The target is a DUF4325 domain-containing protein from the bacterial candidate phyla, and the sequence used may represent just one domain of it. The binder is a nanobody, numbered sequentially along its chain.

Target sequence: MKTIKLIHFGKNLVSRPIAKQVFLAAEVNKFEVMFDCKGVEFMSSSFADELFAKGKDRFGKKFKITNLNNQPLLVEIIKQSFITRDKFTVV

Starting nanobody: QVQLVESGGGLVQAGGSLRLSCTASGYKRQFDTMAWYRQAPGKERELVAAIFASGFTIYADSVKGRFTISRDNTKNTVSLQMDSLKPEDTAVYYCNAVSFRSRYGREYDFWGQGTQVTVSS

Predicted starting complex, target first:
């Protein structure tokens, strides 16, 4: 499993083009990746949508997100990106 | 009407080289991302390499050190220099280009028709 350090893309993760860059970095590793949030100060809902929500079916069960300790706003943004899309697919 | 046209594929001996090229026509702006994907028979399509408008590049581990992606933004052309080719590199190679143009997050995603690369033992 490959670690992708989100801080390498910025402290404030707000743009869809940058989210696509992270997505492609995951894709070259067959989505068997760990997203490391250490040092990230902010993530927009549009970034989380582009990376996590759009990528949900591609990631499968094996991706992880780490270093979210004491980052409750990041946790909530990421959770919300998955919940929003799941509303239309949960029976 | 946007068209992506790949060229440079063919048959080559293992250890040889090929250079793929893809030119986008009918699009007046610079793409955010240009990439090469490949698909071998009976396998899923996989990302080989990508290059961003900034010049940042991404490579699959299987091709790192052997393949080089580059782009010419003035001609909307992306190229893939493939050196030290192996039989495992045999596939149809597809050009991909992406532009983010909408305030609502809509993307324009374009694909070429593919070019065959065959590497013999």
């Amino acid at each position: 499993m490959k670690t992708i350090k989100l801080i390498h893309f910025g402290k404030n993760l707000v743009s869809r083009p940058i989210a696509k860059q992270v997505f492609l970095a995951a894709e070259v590793n067959k989505f068997e990746v760990m997203f490391d949030c250490k040092g990230v100060e902010f993530m927009s809902s549009s970034f989380a949508d582009e990376l996590f929500a759009k990528g949900k079916d591609r990631f499968g069960k094996k991706f992880k997100i780490t270093n979210l300790n004491n980052q409750p706003l990041l946790v909530e943004i990421i959770k919300q990106s998955f919940i929003t899309r799941d509303k239309f697919t949960v029976v | 009407q946007v068209q992506l046209v790949e060229s440079g594929g063919g048959l080559v001996q293992a250890g040889g080289s090929l250079r793929l090229s893809c030119t986008a026509s009918g699009y007046k702006r610079q793409f955010d991302t240009m990439a090469w994907y490949r698909q071998a028979p009976g396998k899923e399509r996989e990302l080989v390499a990508a290059i961003f408008a900034s010049g940042f590049t991404i490579y699959a581990d299987s091709v790192k050190g052997r393949f080089t992606i580059s782009r010419d933004n003035t001609k909307n052309t992306v190229s893939l220099q493939m050196d030290s080719l192996k039989p495992e590199d045999t596939a149809v190679y597809y050009c991909n280009a992406v532009s983010f143009r909408s305030r609502y997050g809509r993307e324009y995603d374009f694909w070429g028709q593919g070019t065959q690369v065959t590497v013999s033992s």

The site is largely helical. The target's L24, A25 and V28 form a nonpolar patch, with Q21, E27 and K30 nearby, while P17 lies among the charged R16, K20, E50 and K54.

The starting binder covers the patch with framework L47 and with F52 and I58 of CDR2. In its framework, Y37 hydrogen-bonds to the target's E27 and E46 forms a salt bridge with K30. From CDR3, F100 rests against the target's R16, P17, K20 and E50.

All structures and effects on binding described here are computed, not measured. Each variant is compared with the parent, the best design up to that point.

## Variant 1: F100 and G105

With F to V at position 100 and G to I at position 105, predicted affinity decreases. The variant cannot be placed reliably on the target. Valine probably covers less of the target's R16, P17, K20 and E50 than the ring does, although the bulk added at 105 may also matter.

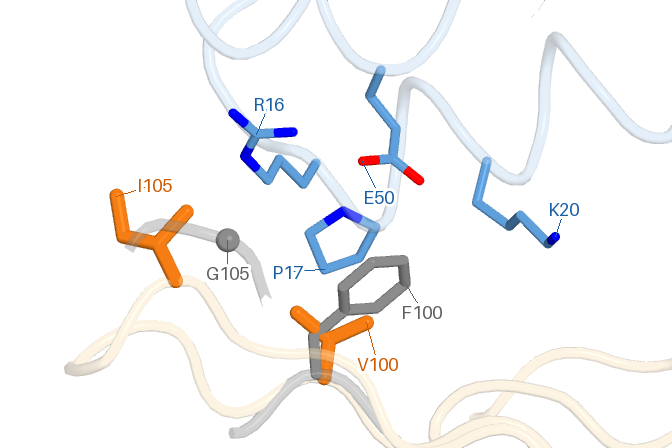
F to V at 100 and G to I at 105, overlaid on the parent's pose near R16, P17, K20 and E50, with old side chains gray, new ones orange and target residues blue. Here and below, any dashes link polar atoms that lie close in one sampled model; the description keeps to bonds found in a majority of the models.

## Variant 2: S99 and G105

Changing S to H at position 99 and G to D at position 105 is predicted to be neutral. Neither residue at 99 makes steady contact. D105 forms a salt bridge with the target's R16, which glycine only grazed, and the binder's D32 settles against P17. An exposed ion pair may gain little over hydration, and the parent is retained.

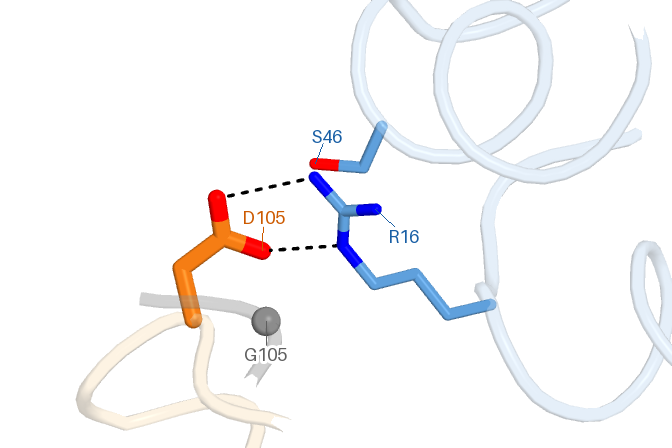
G to D at 105, with the target's R16 and S46.

## Variant 3: Y59 and F100

The pair Y to S at position 59 and F to M at position 100 is predicted to be deleterious. No dependable pose emerges. Since Y59 only brushes the target's V28, the likelier cause is the exchange of a flat, well-packed ring at 100 for a flexible chain.

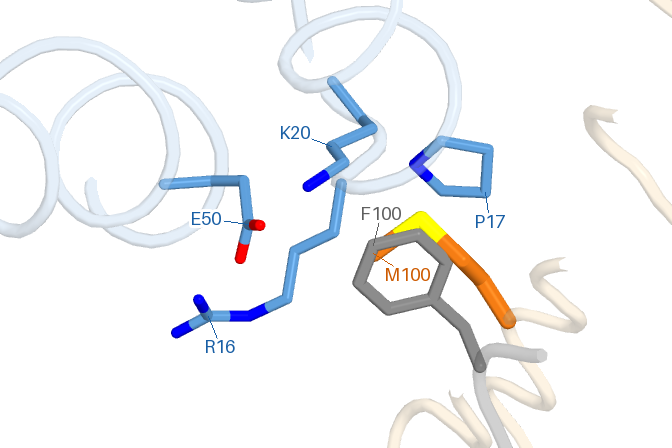
F to M at 100, beside the target's R16, P17, K20 and E50.

## Variant 4: F100 and G105

Predicted affinity decreases sharply with F to W at position 100 and G to P at position 105. The binding geometry becomes uncertain. The larger indole may not fit where phenylalanine meets the target's R16 and P17, and proline could restrict a loop conformation that glycine allows.

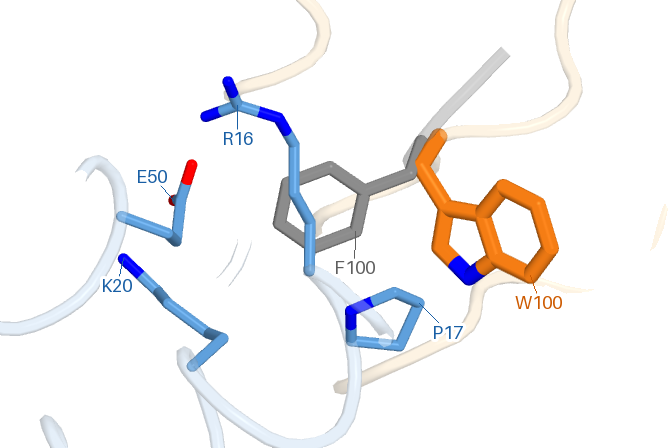
F to W at 100, overlaid on the parent's pose near the target's R16, P17, K20 and E50.

## Variant 5: I58 and Y59

Substituting I to F at position 58 and Y to I at position 59 is predicted to be highly damaging. The parent's I58 fits against the target's L24, A25 and V28, whereas the variant has no credible placement. A rigid ring may be too large for this contact, though the change at 59 could contribute.

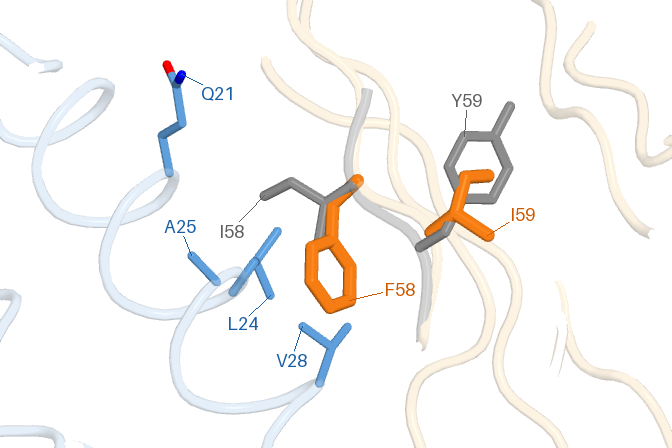
I to F at 58 and Y to I at 59, overlaid on the parent's pose near the target's Q21, L24, A25 and V28.

## Variant 6: A50 and F100

A to G at position 50, together with F to V at position 100, lowers predicted affinity. The pose is again unresolved. A50 makes only marginal contact with the target's L24, and this second decline with V100 points toward the missing ring.

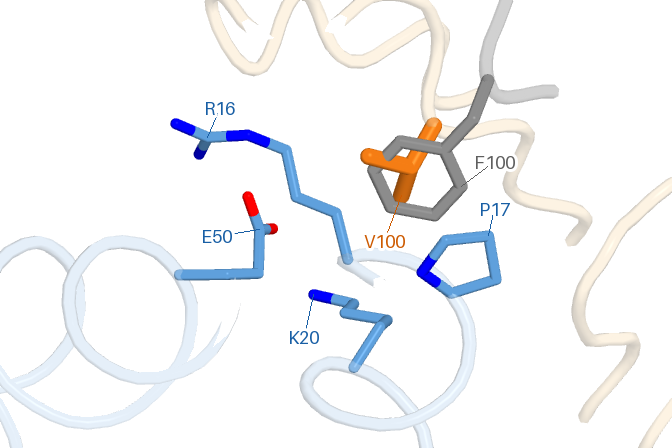
F to V at 100, with the target's R16, P17, K20 and E50.

## Variant 7: F52, F56 and F100

Three substitutions, F to Y at position 52, F to L at position 56 and F to I at position 100, are together predicted to be strongly deleterious. All three phenylalanines touch the target in the parent, with F52 against K20, Q21 and L24, and F56 against Q21. The variant's orientation is unclear, and the loss cannot be assigned to one position.

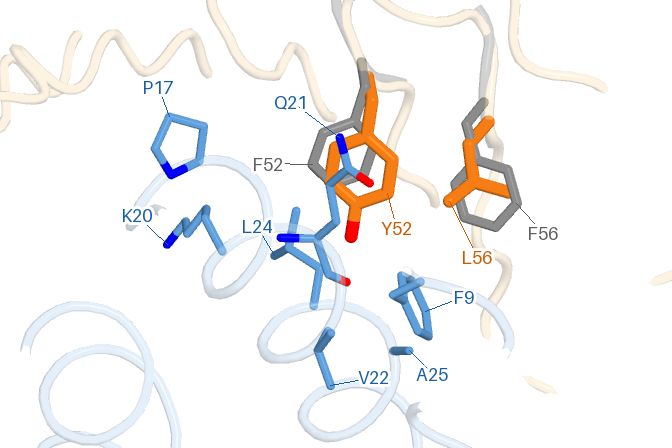
F to Y at 52 and F to L at 56, near the target's F9, K20, Q21 and L24.

## Variant 8: F56, G105 and E107

Combining F to I at position 56, G to R at position 105 and E to L at position 107 causes a large decrease in predicted affinity. No trustworthy complex results. Leucine removes an acid lying near the target's E50, but arginine may bring a new repulsion from its R16 and K54.

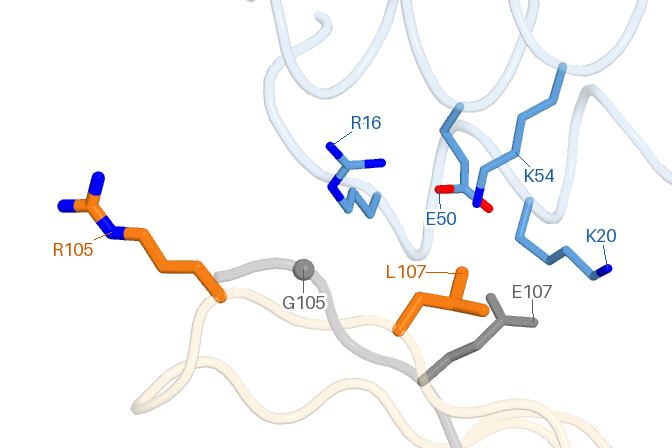
E to L at 107 and G to R at 105, with the target's R16, K20, E50 and K54.

## Variant 9: F100 and G105

F to W at position 100, paired with G to L at position 105, is predicted to be severely damaging. The pose is ill defined, as in variant 4. The shared tryptophan suggests a size limit at 100, but both variants also give up the flexibility of G105.

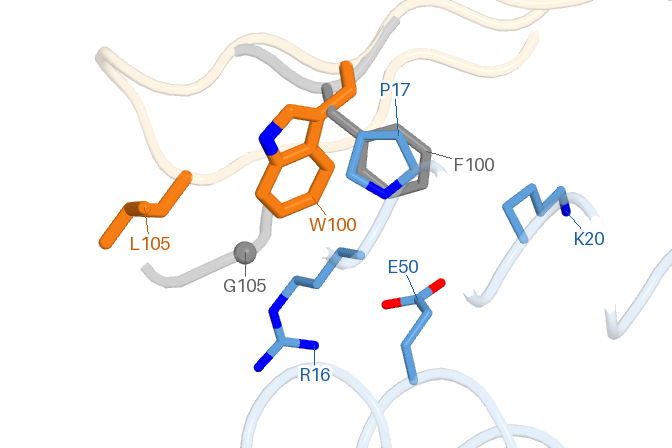
F to W at 100 and G to L at 105, near the target's R16, P17, K20 and E50.

## Variant 10: A53, S54 and F56

Predicted affinity increases with A to D at position 53, S to N at position 54 and F to M at position 56. D53 makes no steady contact, N54 just reaches the target's Q21, and M56 touches Q21 more lightly than phenylalanine did. The binder's D32 gains packing on P17, but so it did in neutral variant 2, and the contacts leave the gain unexplained. This variant becomes the parent.

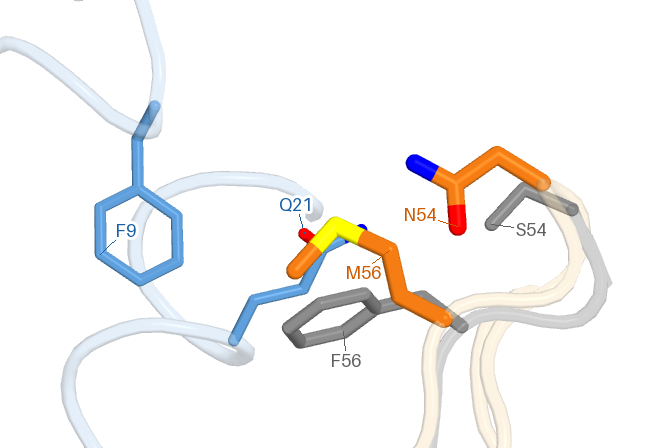
F to M at 56 and S to N at 54, with the target's F9 and Q21.

## Variant 11: V98, F100 and G105

Introducing V to R at position 98, F to Y at position 100 and G to E at position 105 is predicted to be deleterious. Y100 keeps only the target's P17 among the ring's four partners. R98 grazes L24 where valine grazed K20, and E105 finds no partner. The binder's M56 gains packing on F9 and E107 on K20, but D32 leaves P17 and E107 loses a salt bridge to K54. Arginine near the target's K20 may be displacing the loop.

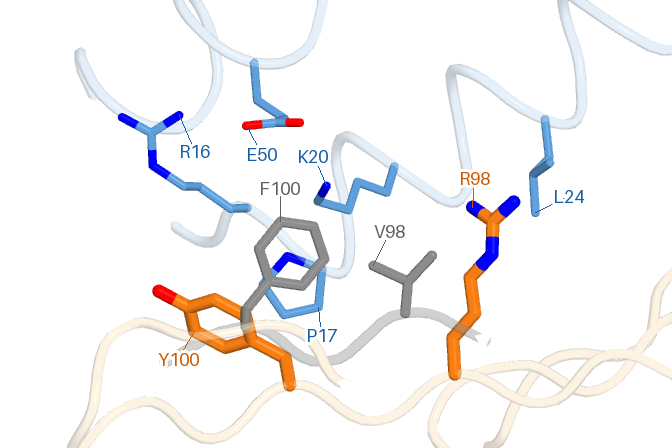
F to Y at 100 and V to R at 98, with the target's R16, P17, K20, L24 and E50.

## Variant 12: T33 and F100

T to S at position 33 with F to Y at position 100 is predicted to be beneficial. Here Y100 preserves all the ring's packing and adds a hydrogen bond to the target's E50, whose carboxylate suits a phenolic hydroxyl. S33 still brushes K20 but no longer L24, and M56 packs against the target's F9. The contrast with variant 11 suggests that tyrosine's value depends on its neighbors. Both substitutions are carried forward.

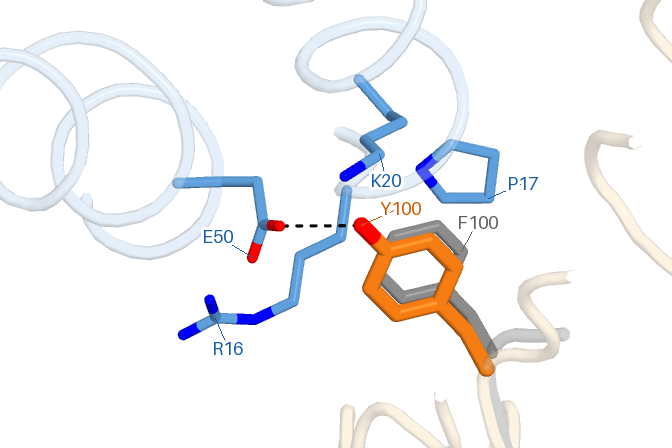
F to Y at 100, among the target's R16, P17, K20 and E50.

## Variant 13: Y59 and E107

The combination of Y to R at position 59 and E to W at position 107 is predicted to be advantageous. R59, like tyrosine, only skims the target's V28. E107 formed salt bridges with K20 and K54 but sat close to the like-charged E50. W107 instead packs on R16, P17, K20 and E50 and hydrogen-bonds to E50, while Y100 gives up K20 and E50.

The gain plausibly comes from relieving repulsion and laying a broad ring over proline and the long charged side chains, even at the cost of two salt bridges. This is the new parent.

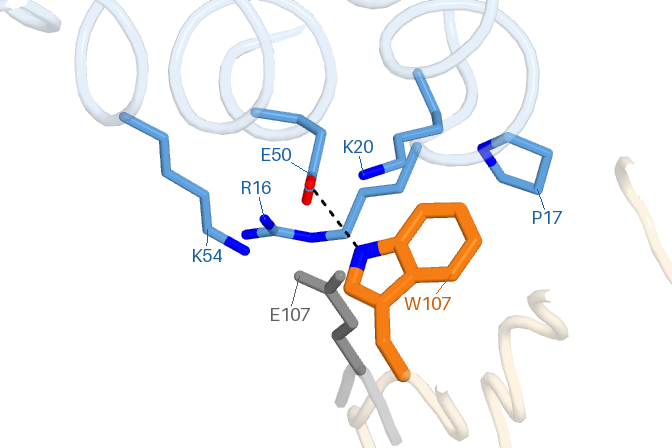
E to W at 107, with the target's R16, P17, K20, E50 and K54.

## Variant 14: F52 and Y100

Predicted affinity decreases steeply with F to L at position 52 and Y to A at position 100. The variant has no well-defined binding mode. It loses one ring from the target's Q21 and L24 and another from R16 and P17, probably stripping packing from both parts of the site.

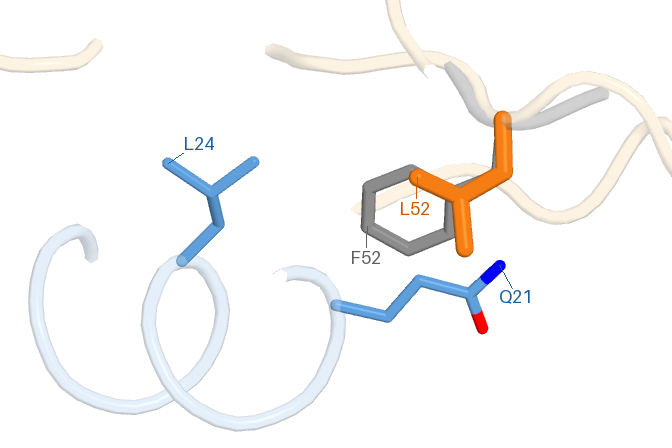
F to L at 52, overlaid on the parent's pose near the target's Q21 and L24.

## Variant 15: D53 and I58

D to E at position 53 plus I to W at position 58 is predicted to be very damaging. The docking is unreliable. D53 hardly touches the target's Q21, so suspicion falls on tryptophan crowding L24, A25 and V28, as phenylalanine may in variant 5.

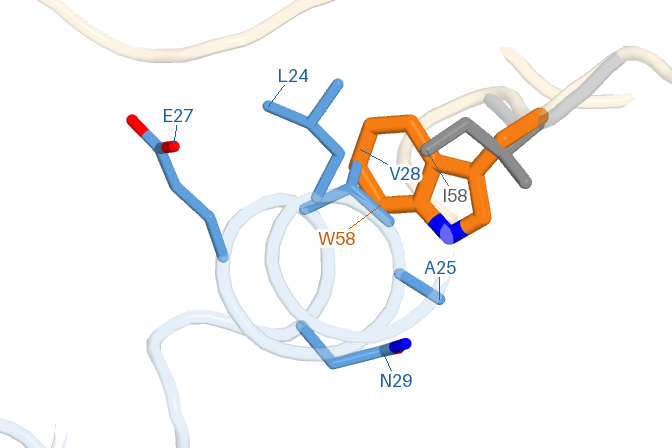
I to W at 58, overlaid on the parent's pose near the target's L24, A25, E27, V28 and N29.

## Variant 16: A50 and N54

With A to V at position 50 and N to T at position 54, predicted affinity goes down. V50 packs more fully on the target's L24 than alanine did, but the binder's I58 loses L24, M56 loses F9 and D32 loses P17. T54 also drops a light contact with Q21. The added bulk at 50 may prop the surfaces apart.

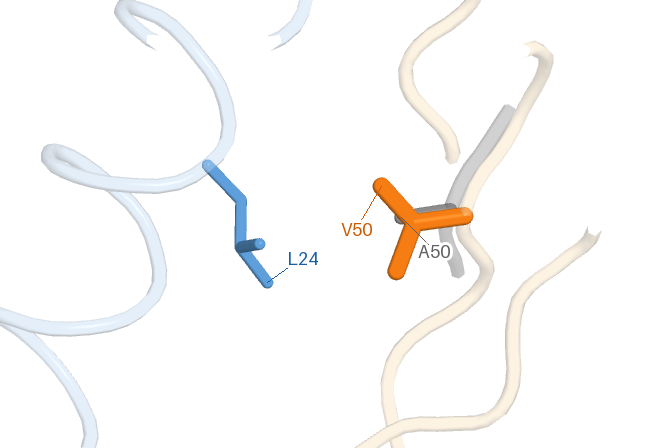
A to V at 50, beside the target's L24.

## Variant 17: V98 and W107

Exchanging V to D at position 98 and W to Y at position 107 is predicted to be strongly deleterious. D98 forms a salt bridge with the target's K20, Y107 hydrogen-bonds to the same lysine, and M56 gains packing on Q21. These apparently cannot replace the indole's broad packing and its hydrogen bond to E50.

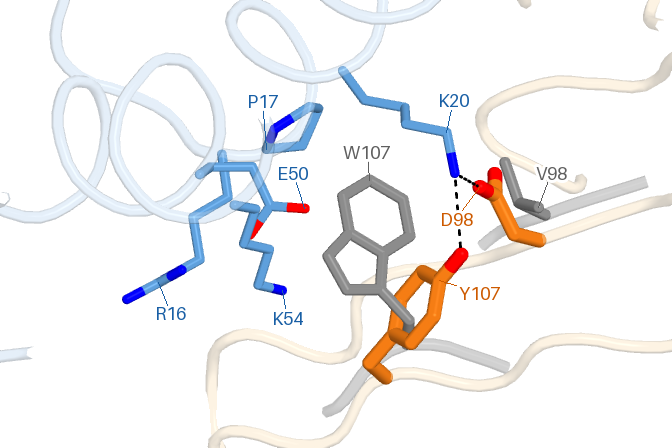
W to Y at 107 and V to D at 98, with the target's R16, P17, K20, E50 and K54.

## Variant 18: S33 and F52

S to L at position 33 and F to L at position 52 together bring a major decrease in predicted affinity. No convincing pose remains. L33 may crowd the target's L24, which serine only grazes, while L52 may cover Q21 and L24 less well than the ring.

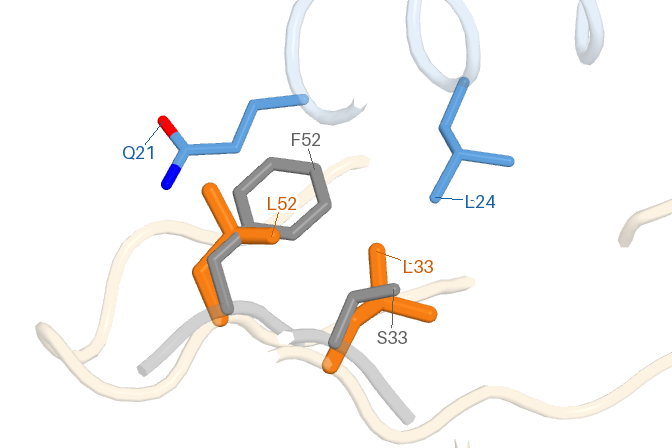
F to L at 52 and S to L at 33, with the target's Q21 and L24.

## What the target favors

The best design is variant 13, with a confidently modelled interface and a predicted affinity far above that of the start. It carries S33, D53, N54, M56, R59, Y100 and W107.

Final nanobody: QVQLVESGGGLVQAGGSLRLSCTASGYKRQFDSMAWYRQAPGKERELVAAIFDNGMTIRADSVKGRFTISRDNTKNTVSLQMDSLKPEDTAVYYCNAVSYRSRYGRWYDFWGQGTQVTVSS

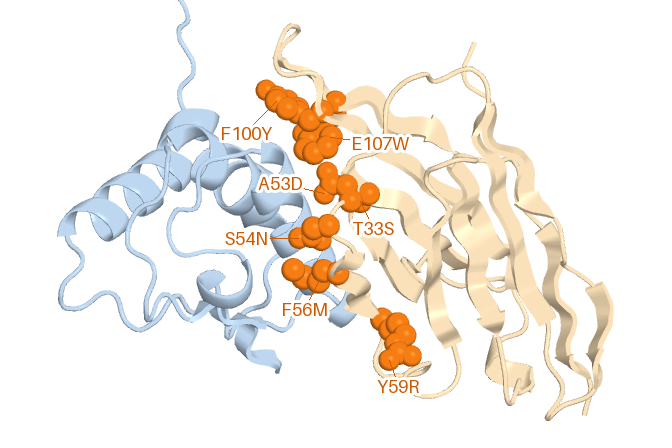
The final complex, with the target pale blue, the binder pale orange and side chains that differ from the start as orange spheres.

The predictions favor aromatic cover around the target's P17. The binder's Y100 packs on R16 and P17, and D32 adds contact with P17. W107 spans R16, P17, K20 and E50 and donates a hydrogen bond to E50. On the nonpolar patch, the favored arrangement is phenylalanine at 52 and a compact aliphatic residue at 58, with small residues at 33 and 50 and M56 reaching the target's F9.

The framework completes the interface, with L47 on the patch, Y37 bonded to the target's E27, and E46 and D61 paired with its K30 and K2. These positions are never varied, so their importance is untested.

Because substitutions always come in groups, individual preferences remain inferences. The predictions nonetheless argue against nonaromatic residues or tryptophan at 100, aromatics at 58, leucine at 52 and charge at 98. They also discourage giving up broad packing for a salt bridge, even on this highly charged surface.